The target is the UPF0346 protein SP_0947.

Target sequence: MRKSFYTWLMTERNPKSNSPKAILADLAFEESAFPKHTDDFDEVSRFLEEHASFSFNLGDFDSIWQEYLEH

Starting nanobody, numbered sequentially along its chain: EVQLLESGGGLVQPGGSLRLSCAASGRALSSFAMGWFRQAPGKGREFVATITRLGSGTYYGDSVKGRFTISRDNSKNTAYLQMNSLRAEDTAVYYCAASDNFIPRSNPGKNYDYWGQGTQVTVSS

Co-folded model of the target and the binder:
């Protein structure tokens, strides 16, 4: 059974890394409203489009999502 | 590499309307957040509007809120700016722009990497 994106992303946190994945994990951790119970790309993407207080590369996000799908 | 080409500019009377188009080539428009900017003679470039890549977020400059509407049609690889209730102070060269980033709410006019050549809009009685 597949974990939610947030749950998976939290297992990928790495304080020693500057990778886009580690950066996104930290940003999601600090954002209390981040959707925590979904595996839906559009739901997470819409949240970021509507609520993001930060800038993040769209291509990097898509690559991270692909990694999630392959996990 | 994405190329952006604006069209739809022209001469219009105060109170009139125009619809600008921004056609993308080289890469799919669905990869970008899209924005419109304008520059009047002797002034700096002013943020006009932005739309997120999925279309769920739109942001407008204060001077155009309620009069202009940004939209996108990814199937036509085109973004649009509908300009209503035009005023003389809307006279400018209008540029479309594309961003590789999520657009922060606090500064939606930042981080646009690709720019069109501009189209002239003249509002004159």
């Amino acid at each position: 059974m597949r974990k939610s994106f947030y749950t998976w992303l939290m297992t990928e946190r790495n304080p020693k890394s500057n990778s886009p994945k580690a950066i996104l994990a930290d940003l999601a951790f600090e954002e209390s409203a981040f959707p925590k119970h979904t595996d839906d790309f559009d739901e997470v993407s819409r949240f970021l489009e509507e609520h993001a207080s930060f800038s993040f590369n769209l291509g990097d996000f898509d690559s991270i999502w692909q990694e999630y799908l392959e996990h | 590499e994405v190329q952006l080409l604006e069209s739809g500019g022209g001469l219009v009377q105060p109170g009139g309307s125009l619809r600008l188009s921004c056609a993308a080539s080289g890469r799919a428009l669905s990869s970008f957040a899209m924005g419109w900017f304008r520059q009047a003679p002797g002034k700096g470039r002013e943020f006009v509007a932005t739309i997120t890549r999925l279309g769920s977020g739109t942001y407008y400059g204060d001077s155009v809120k309620g009069r202009f509407t940004i939209s996108r049609d990814n199937s036509k690889n085109t973004a649009y700016l509908q300009m209503n209730s035009l005023r003389a102070e809307d006279t400018a060269v209008y540029y479309c722009a594309a961003s590789d980033n999520f657009i922060p709410r606090s500064n939606p006019g930042k981080n646009y990497d690709y720019w069109g050549q501009g189209t002239q809009v003249t509002v004159s009685s």

All structures and outcomes here are computed predictions, and none has been measured in the laboratory.

Engagement of the target by the Ser99Pro/Arg105Ser variant is predicted to wane, so the starting nanobody remains the working design. In its CDR3, Ser99 grazes target Leu58 and Arg105 rests against target His51. Proline could constrain the loop and serine has much less reach than arginine, but the variant cannot be placed reliably on the target, leaving the cause open.

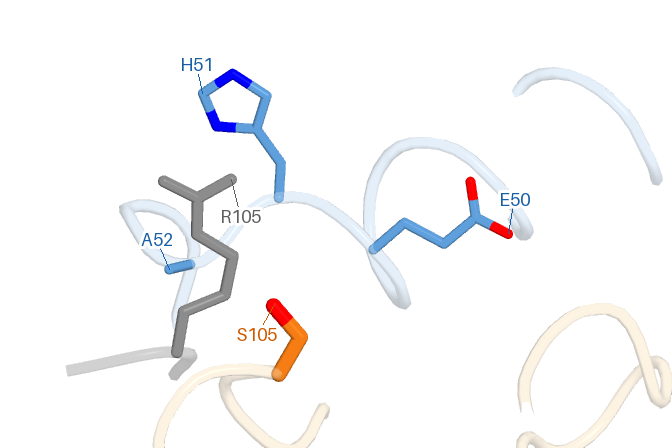
Arg105Ser near target Glu50, His51 and Ala52, with the old side chain in gray, the new one in orange and target residues in blue. Throughout, dashed lines are the polar contacts of just the one model drawn; a bond that most other predictions lack is treated as absent in the text.

The Gly55Thr/Gly57His mutant should bind the target less avidly than the working design, and is set aside. In CDR2, Gly55 only brushes target Glu49 and Gly57 has no stable contact. The mutant's position is uncertain, though glycine allows backbone shapes that other residues resist, and the loop may need that freedom at one of these sites.

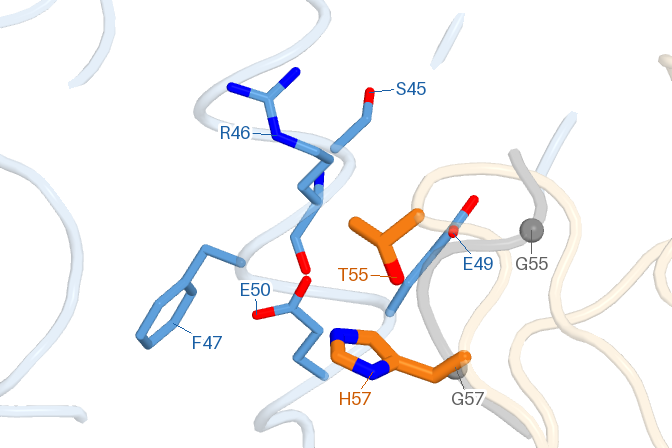
Gly55Thr/Gly57His laid onto the earlier design's pose, near target Arg46, Glu49 and Glu50.

Our model suggests that Met34Ile/Asn101Phe enhances recognition of the target, and this candidate becomes the working design. CDR1 residue 34 has no lasting target contact in either form. In CDR3, Asn101 lies against target Phe56, while Phe101 covers target Asn57 as well. A broad ring plausibly suits this loop better than a small amide, although an indirect contribution from Ile34 is possible.

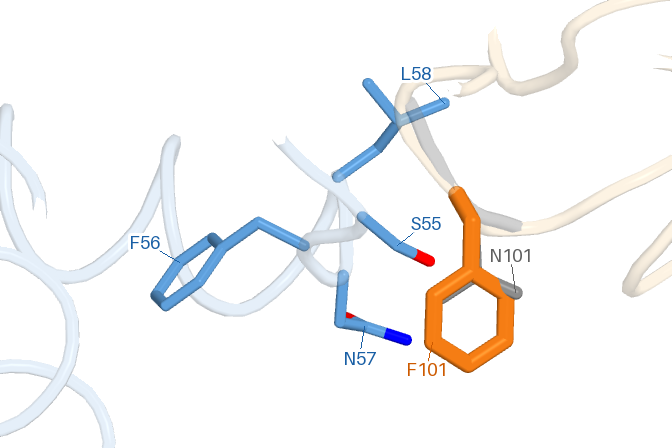
Asn101Phe beside target Ser55, Phe56, Asn57 and Leu58.

Judged against the working design, Gly57Arg/Ser106Asp confers improved predicted binding, and both changes are kept. Binder Gly57 just skims target Glu49, whereas Arg57 leans on target Glu50 and hydrogen-bonds to its backbone. A long, positive side chain seems well matched to this acidic patch, and position 57 evidently need not be glycine. In CDR3, Asp106 adds a faint touch on target Ser53, while Pro104 loses contact with target Ser55.

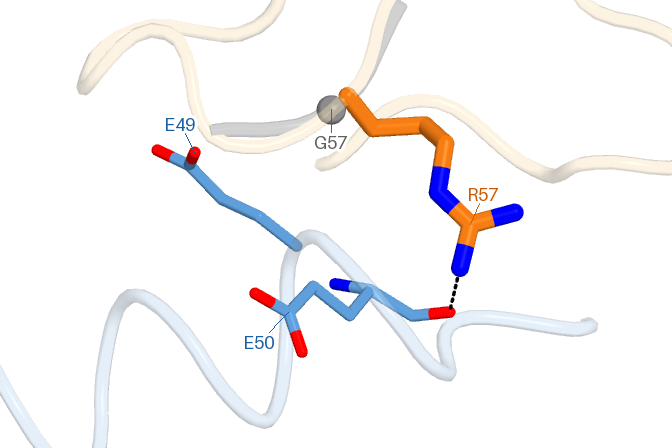
Gly57Arg next to target Glu49 and Glu50.

With Arg105Gln/Lys110Tyr, the binder is expected to grip the target about the same, and the working design stands. Binder Arg105 now makes a backbone-to-backbone hydrogen bond with target Ala52, which Gln105 only grazes. CDR3 position 110 has no steady contact as lysine or tyrosine. Neither positive charge appears essential.

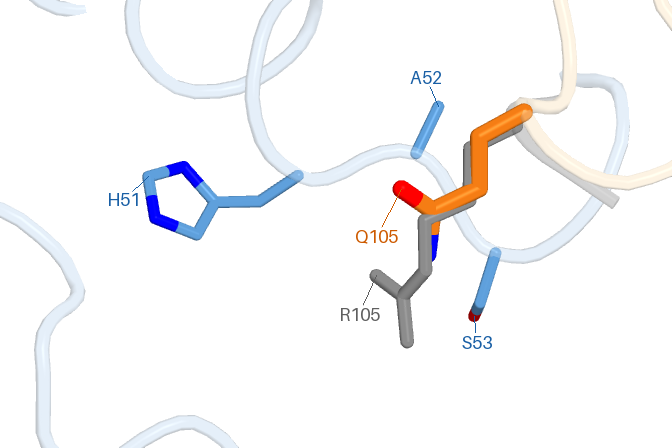
Arg105Gln alongside target His51, Ala52 and Ser53.

Engagement of the target by the Ser31Gln/Leu54Met variant is predicted to intensify, making it the working design. In CDR2, Leu54 sits against target Arg46 and Glu49 and bonds to both through its own backbone. Met54 preserves these interactions and extends to target Asp42 and Ser45, probably because its flexible, unbranched chain can lie along the helix. CDR1 residue 31 merely brushes target Leu58 before and after, so methionine is the likelier contributor.

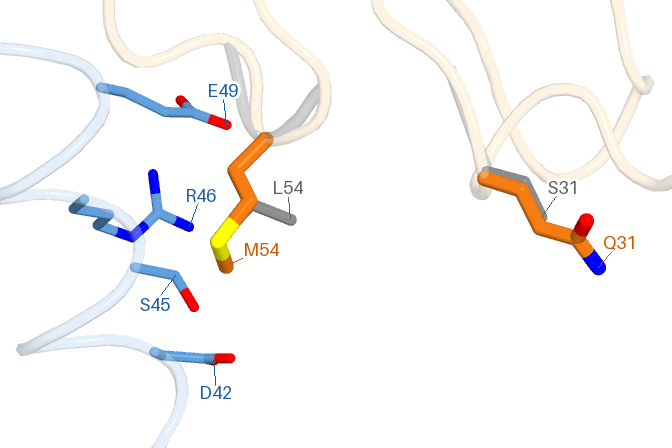
Leu54Met, introduced with Ser31Gln, near target Asp42, Ser45, Arg46 and Glu49.

The Phe101Trp/Pro104His mutant should bind more avidly than the working design, and takes its place. Binder Trp101 spreads a larger ring over the same target residues that Phe101 currently meets: Ser55, Phe56 and Asn57. Pro104 rests on target Phe54, and His104 adds contact with target Ser53 and a hydrogen bond to its backbone, which proline cannot donate. Binder Phe102 also gains target Phe54, while binder Asn111 gives up a bond to target Ser55. Either change could contribute to what looks like a closer fit along this loop.

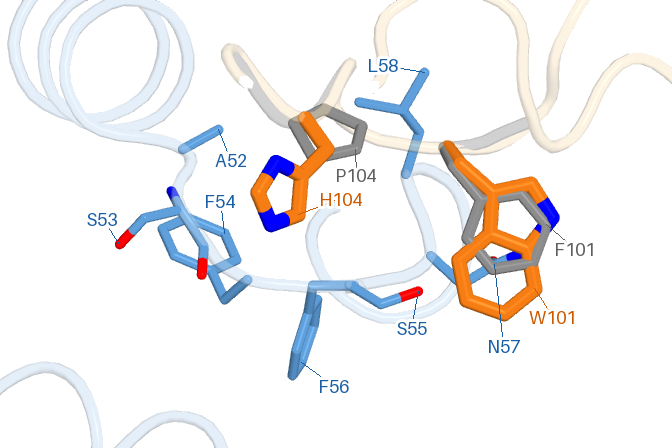
Phe101Trp/Pro104His along the target stretch from Ala52 to Leu58.

Our model suggests that Ser56Trp/Asp100Arg hinders recognition, so it is dropped. Binder Trp56 reaches target Arg46 but sacrifices the serine's side-chain hydrogen bond to target Glu49 and its contact with Glu50. In CDR3, Arg100 retains the backbone pairing with target Leu58 but loses the bond to Asn57. Binder Met54 and Phe102 also lose target Arg46 and Phe54, respectively. Binder Asn111 regains its bond to target Ser55, apparently too little to compensate.

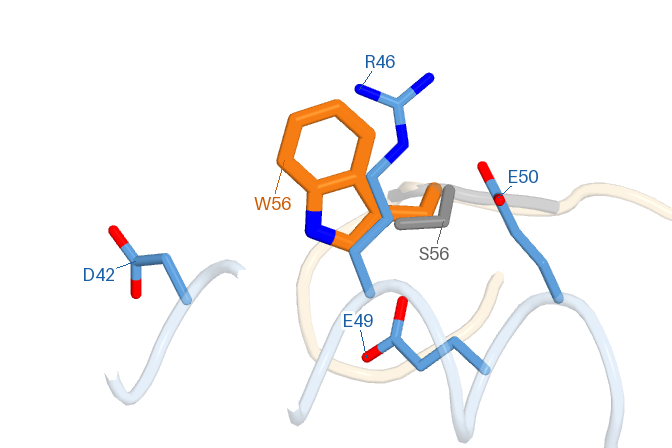
Ser56Trp near target Asp42, Arg46, Glu49 and Glu50.

Judged against the working design, Ala33Gly/Phe102Leu confers no real change in predicted binding and is not adopted. Binder Phe102 nestles among target Leu48, Glu49, Phe54, Phe56, Leu58 and Phe61. Leu102 keeps most of these neighbors and the backbone pairing with Phe56, trading Phe61 for Ala52, while binder Asp100 loses its bond to target Asn57. CDR1 residue 33 skims target Leu58 either way. This largely hydrophobic pocket seems to accept a nonpolar side chain without a ring.

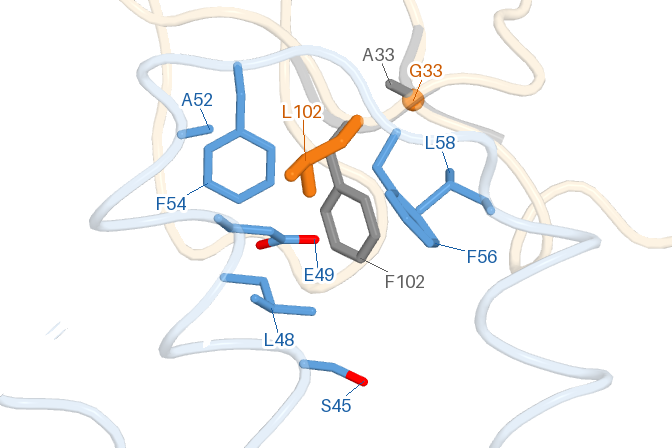
Phe102Leu, introduced with Ala33Gly, among target Leu48, Glu49, Ala52, Phe54, Phe56 and Leu58.

With Ile103Ser/His104Phe, the binder is expected to grip the target far worse, and neither change is kept. Phenylalanine cannot reproduce the hydrogen bond from binder His104 to the backbone of target Ser53, and it leaves Ser53 and Phe54 to graze Ala52. Binder residue 103 shifts its light contact from target Ala52 to Phe54 and Ser55. Binder Phe102 loses target Phe54 and Arg105 loses its bond to target Ala52, suggesting that this part of CDR3 sits less snugly.

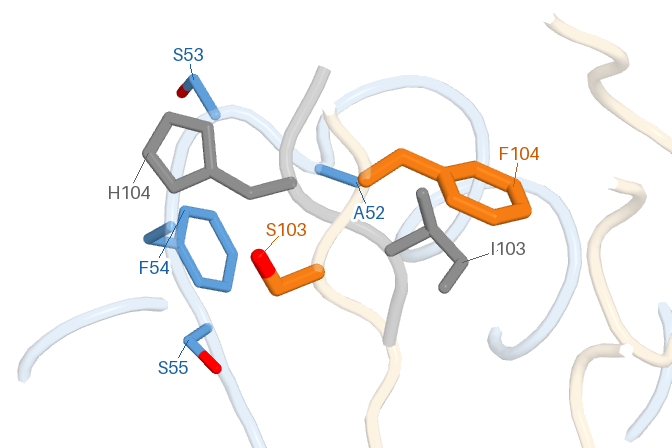
Ile103Ser/His104Phe beside target Ala52, Ser53, Phe54 and Ser55.

Engagement of the target by the Tyr59Gly/Arg105Trp variant is predicted to weaken, and the working design is retained. Binder Trp105 keeps the backbone pairing with target Ala52 and adds a hydrogen bond to the backbone of Glu49. In CDR2, however, Gly59 lacks the tyrosine's light touch on target Glu49, Arg53 and Ser56 lose their backbone bonds to that glutamate, and Ser56 no longer rests against it. Tyr59 may support the loop more than its own contact implies.

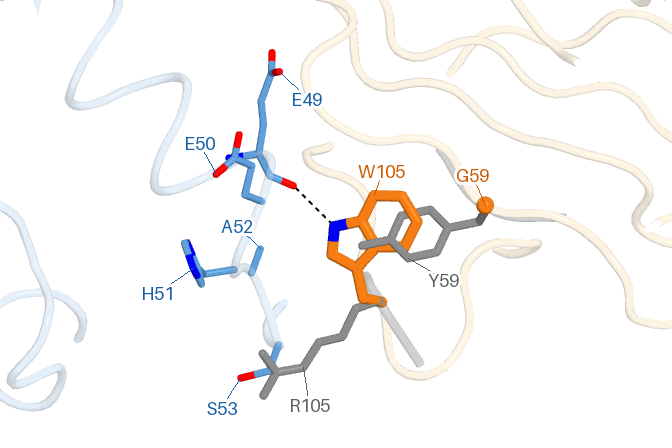
Tyr59Gly/Arg105Trp near the target segment from Glu49 to Ser53.

The Thr52Arg/His104Tyr mutant should bind much less avidly than the working design, and is discarded. In CDR2, Thr52 lies against target Glu49 and hydrogen-bonds to it, while CDR3 His104 holds target Ser53 and Phe54. Both replacements are bulkier and could crowd these sites, despite arginine's complementary charge, but no dependable arrangement emerges to show this.

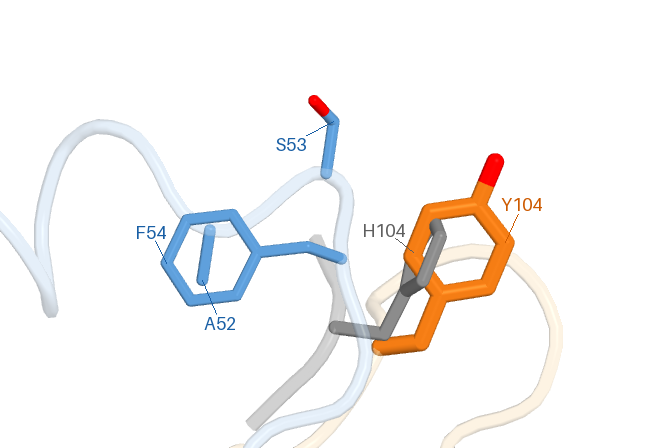
His104Tyr laid onto the earlier design's pose, near target Ala52, Ser53 and Phe54.

Our model suggests that Thr52Gly/Tyr59Ala severely hinders recognition, so it goes no further. Without the threonine hydroxyl, binder Gly52 only brushes target Glu49, and Ala59 makes no steady contact. Binder Ser56 stops resting on target Glu49 and bonds to Glu50, Arg57 slides from Glu50 to Glu49, and Phe102 loses target Phe54. Trimming both side chains probably unsettles the cradle that CDR2 forms around Glu49.

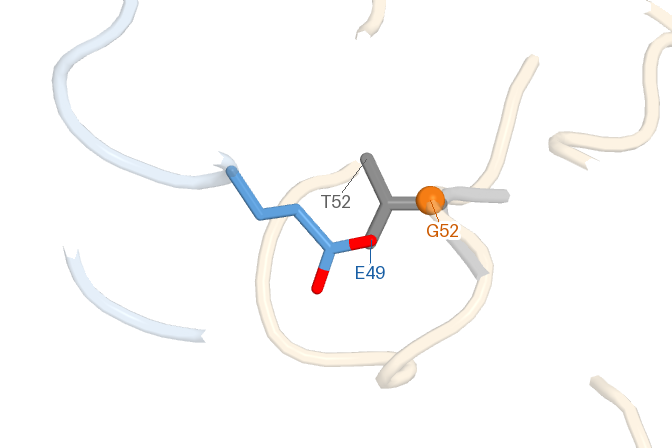
Thr52Gly beside target Glu49.

Judged against the working design, Arg53Phe/Ile103Asn confers greatly diminished predicted binding and is left behind. In CDR2, Arg53 lies along target Leu58, forms a salt bridge with Asp62 and bonds to Glu49 through its backbone. Binder Ile103 only grazes target Ala52. Phenylalanine cannot supply the salt bridge, a plausible cost, but the variant's contacts are too uncertain to interpret.

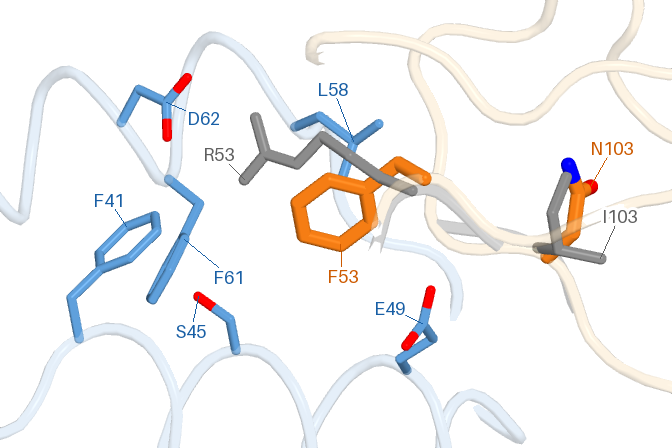
Arg53Phe, introduced with Ile103Asn, near target Glu49, Leu58, Phe61 and Asp62.

With Thr52Ser/Phe102Tyr, the binder is expected to grip the target much more weakly, and the working design stays. Binder Ser52 reproduces the threonine's interactions with target Glu49. Tyr102 gains a hydrogen bond to target Ser45 but loses Phe54 and Phe61. The likelier problem is a hydroxyl pushed into a hydrophobic pocket, although the missing threonine methyl could also matter.

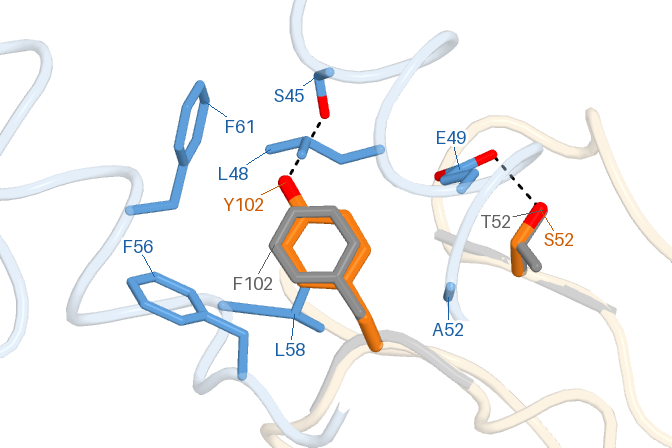
Thr52Ser/Phe102Tyr near target Ser45, Leu48, Glu49, Phe56, Leu58 and Phe61.

Engagement of the target by the Arg53Tyr/His104Asn variant is predicted to fall steeply, and it is not carried forward. Binder Tyr53 still meets target Leu58 and Glu49, but exchanges the Asp62 salt bridge for a hydrogen bond to Ser45. Asn104 touches target Ser53 without bonding to its backbone, and both Asn104 and Phe102 lose target Phe54. Binder Asn111 recovers its bond to target Ser55, yet the new neutral bonds seem poor substitutes for the lost interactions.

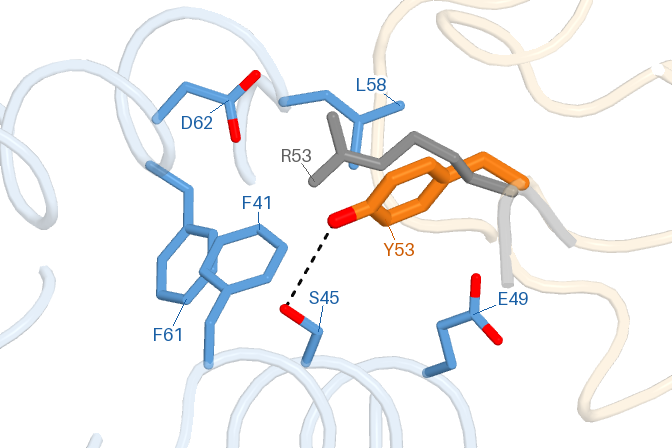
Arg53Tyr among target Phe41, Ser45, Glu49, Leu58, Phe61 and Asp62.

The Trp101Phe/Phe102Ser mutant should bind far less avidly than the working design, and is set aside. Binder Ser102 hydrogen-bonds with target Ser55 and Phe56 but abandons the rest of the pocket, and Phe101 loses target Ser55. Binder Ser56 and Asp100 lose target Glu50 and Asn57, respectively, though Arg105 gains target Ser53. Since Phe101 served in earlier working designs, the vacated pocket is the more probable cause.

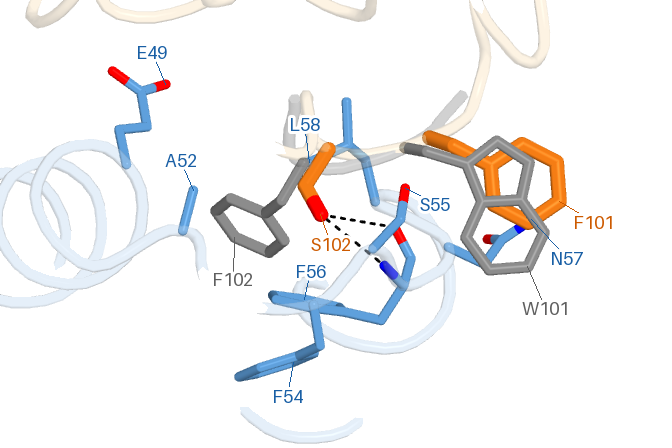
Trp101Phe/Phe102Ser near target Glu49, Phe54, Ser55, Phe56, Asn57 and Leu58.

Our model suggests that Ser56Lys/Phe102Trp strongly hinders recognition, so neither change is adopted. Lysine removes the short hydroxyl-bearing side chain with which binder Ser56 holds target Glu49, and tryptophan may be too large for the pocket that Phe102 fills. Both explanations remain tentative because the variant finds no reliable placement.

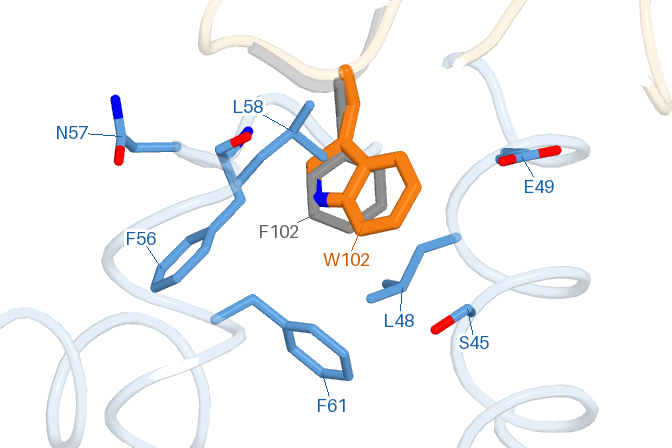
Phe102Trp near target Ser45, Leu48, Glu49, Phe56, Leu58 and Phe61.

The best design overall is the Phe101Trp/Pro104His candidate, which differs from the start by Ser31Gln/Met34Ile/Leu54Met/Gly57Arg/Asn101Trp/Pro104His/Ser106Asp. Its interface is modelled with confidence, and it is predicted to bind far better than the starting nanobody.

Final sequence: EVQLLESGGGLVQPGGSLRLSCAASGRALSQFAIGWFRQAPGKGREFVATITRMGSRTYYGDSVKGRFTISRDNSKNTAYLQMNSLRAEDTAVYYCAASDWFIHRDNPGKNYDYWGQGTQVTVSS

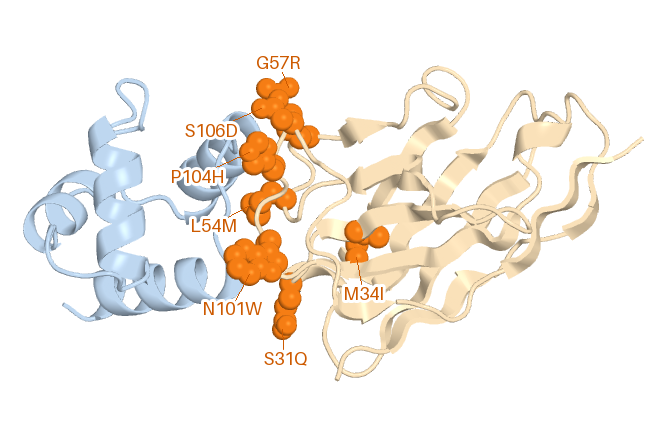
The whole final complex, with the target in pale blue, the binder in pale orange and side chains that differ from the start as orange spheres.

Because changes were tested in pairs, preferences at single positions are inferences. On the target's helical surface, the predictions favor a CDR2 that surrounds Glu49 with backbone bonds and small hydroxyl-bearing side chains, namely Thr52 and Ser56, with Tyr59 retained nearby. They also favor binder Arg53 for its salt bridge to target Asp62, flexible Met54 along the helix from target Asp42 to Glu49, and Arg57 against target Glu50.

In CDR3, they favor a hydrophobic residue at 102, phenylalanine or possibly leucine, in the pocket lined by target Leu48, Phe54, Phe56, Leu58 and Phe61. Around it, the preferred binder has a broad aromatic at 101 over target Ser55 to Asn57, and histidine at 104 bonded to the backbone of target Ser53. Binder positions 100, 102 and 105 pair through their backbones with target Leu58, Phe56 and Ala52.

The models argue against polar or oversized side chains at binder position 102, bulky ones at 52 or 56, stripping Thr52 or Tyr59 down to glycine or alanine, and replacing Arg53 or His104. A new hydrogen bond elsewhere is not predicted to make up for loosening the hold on the target's Glu49, Asp62 or hydrophobic pocket.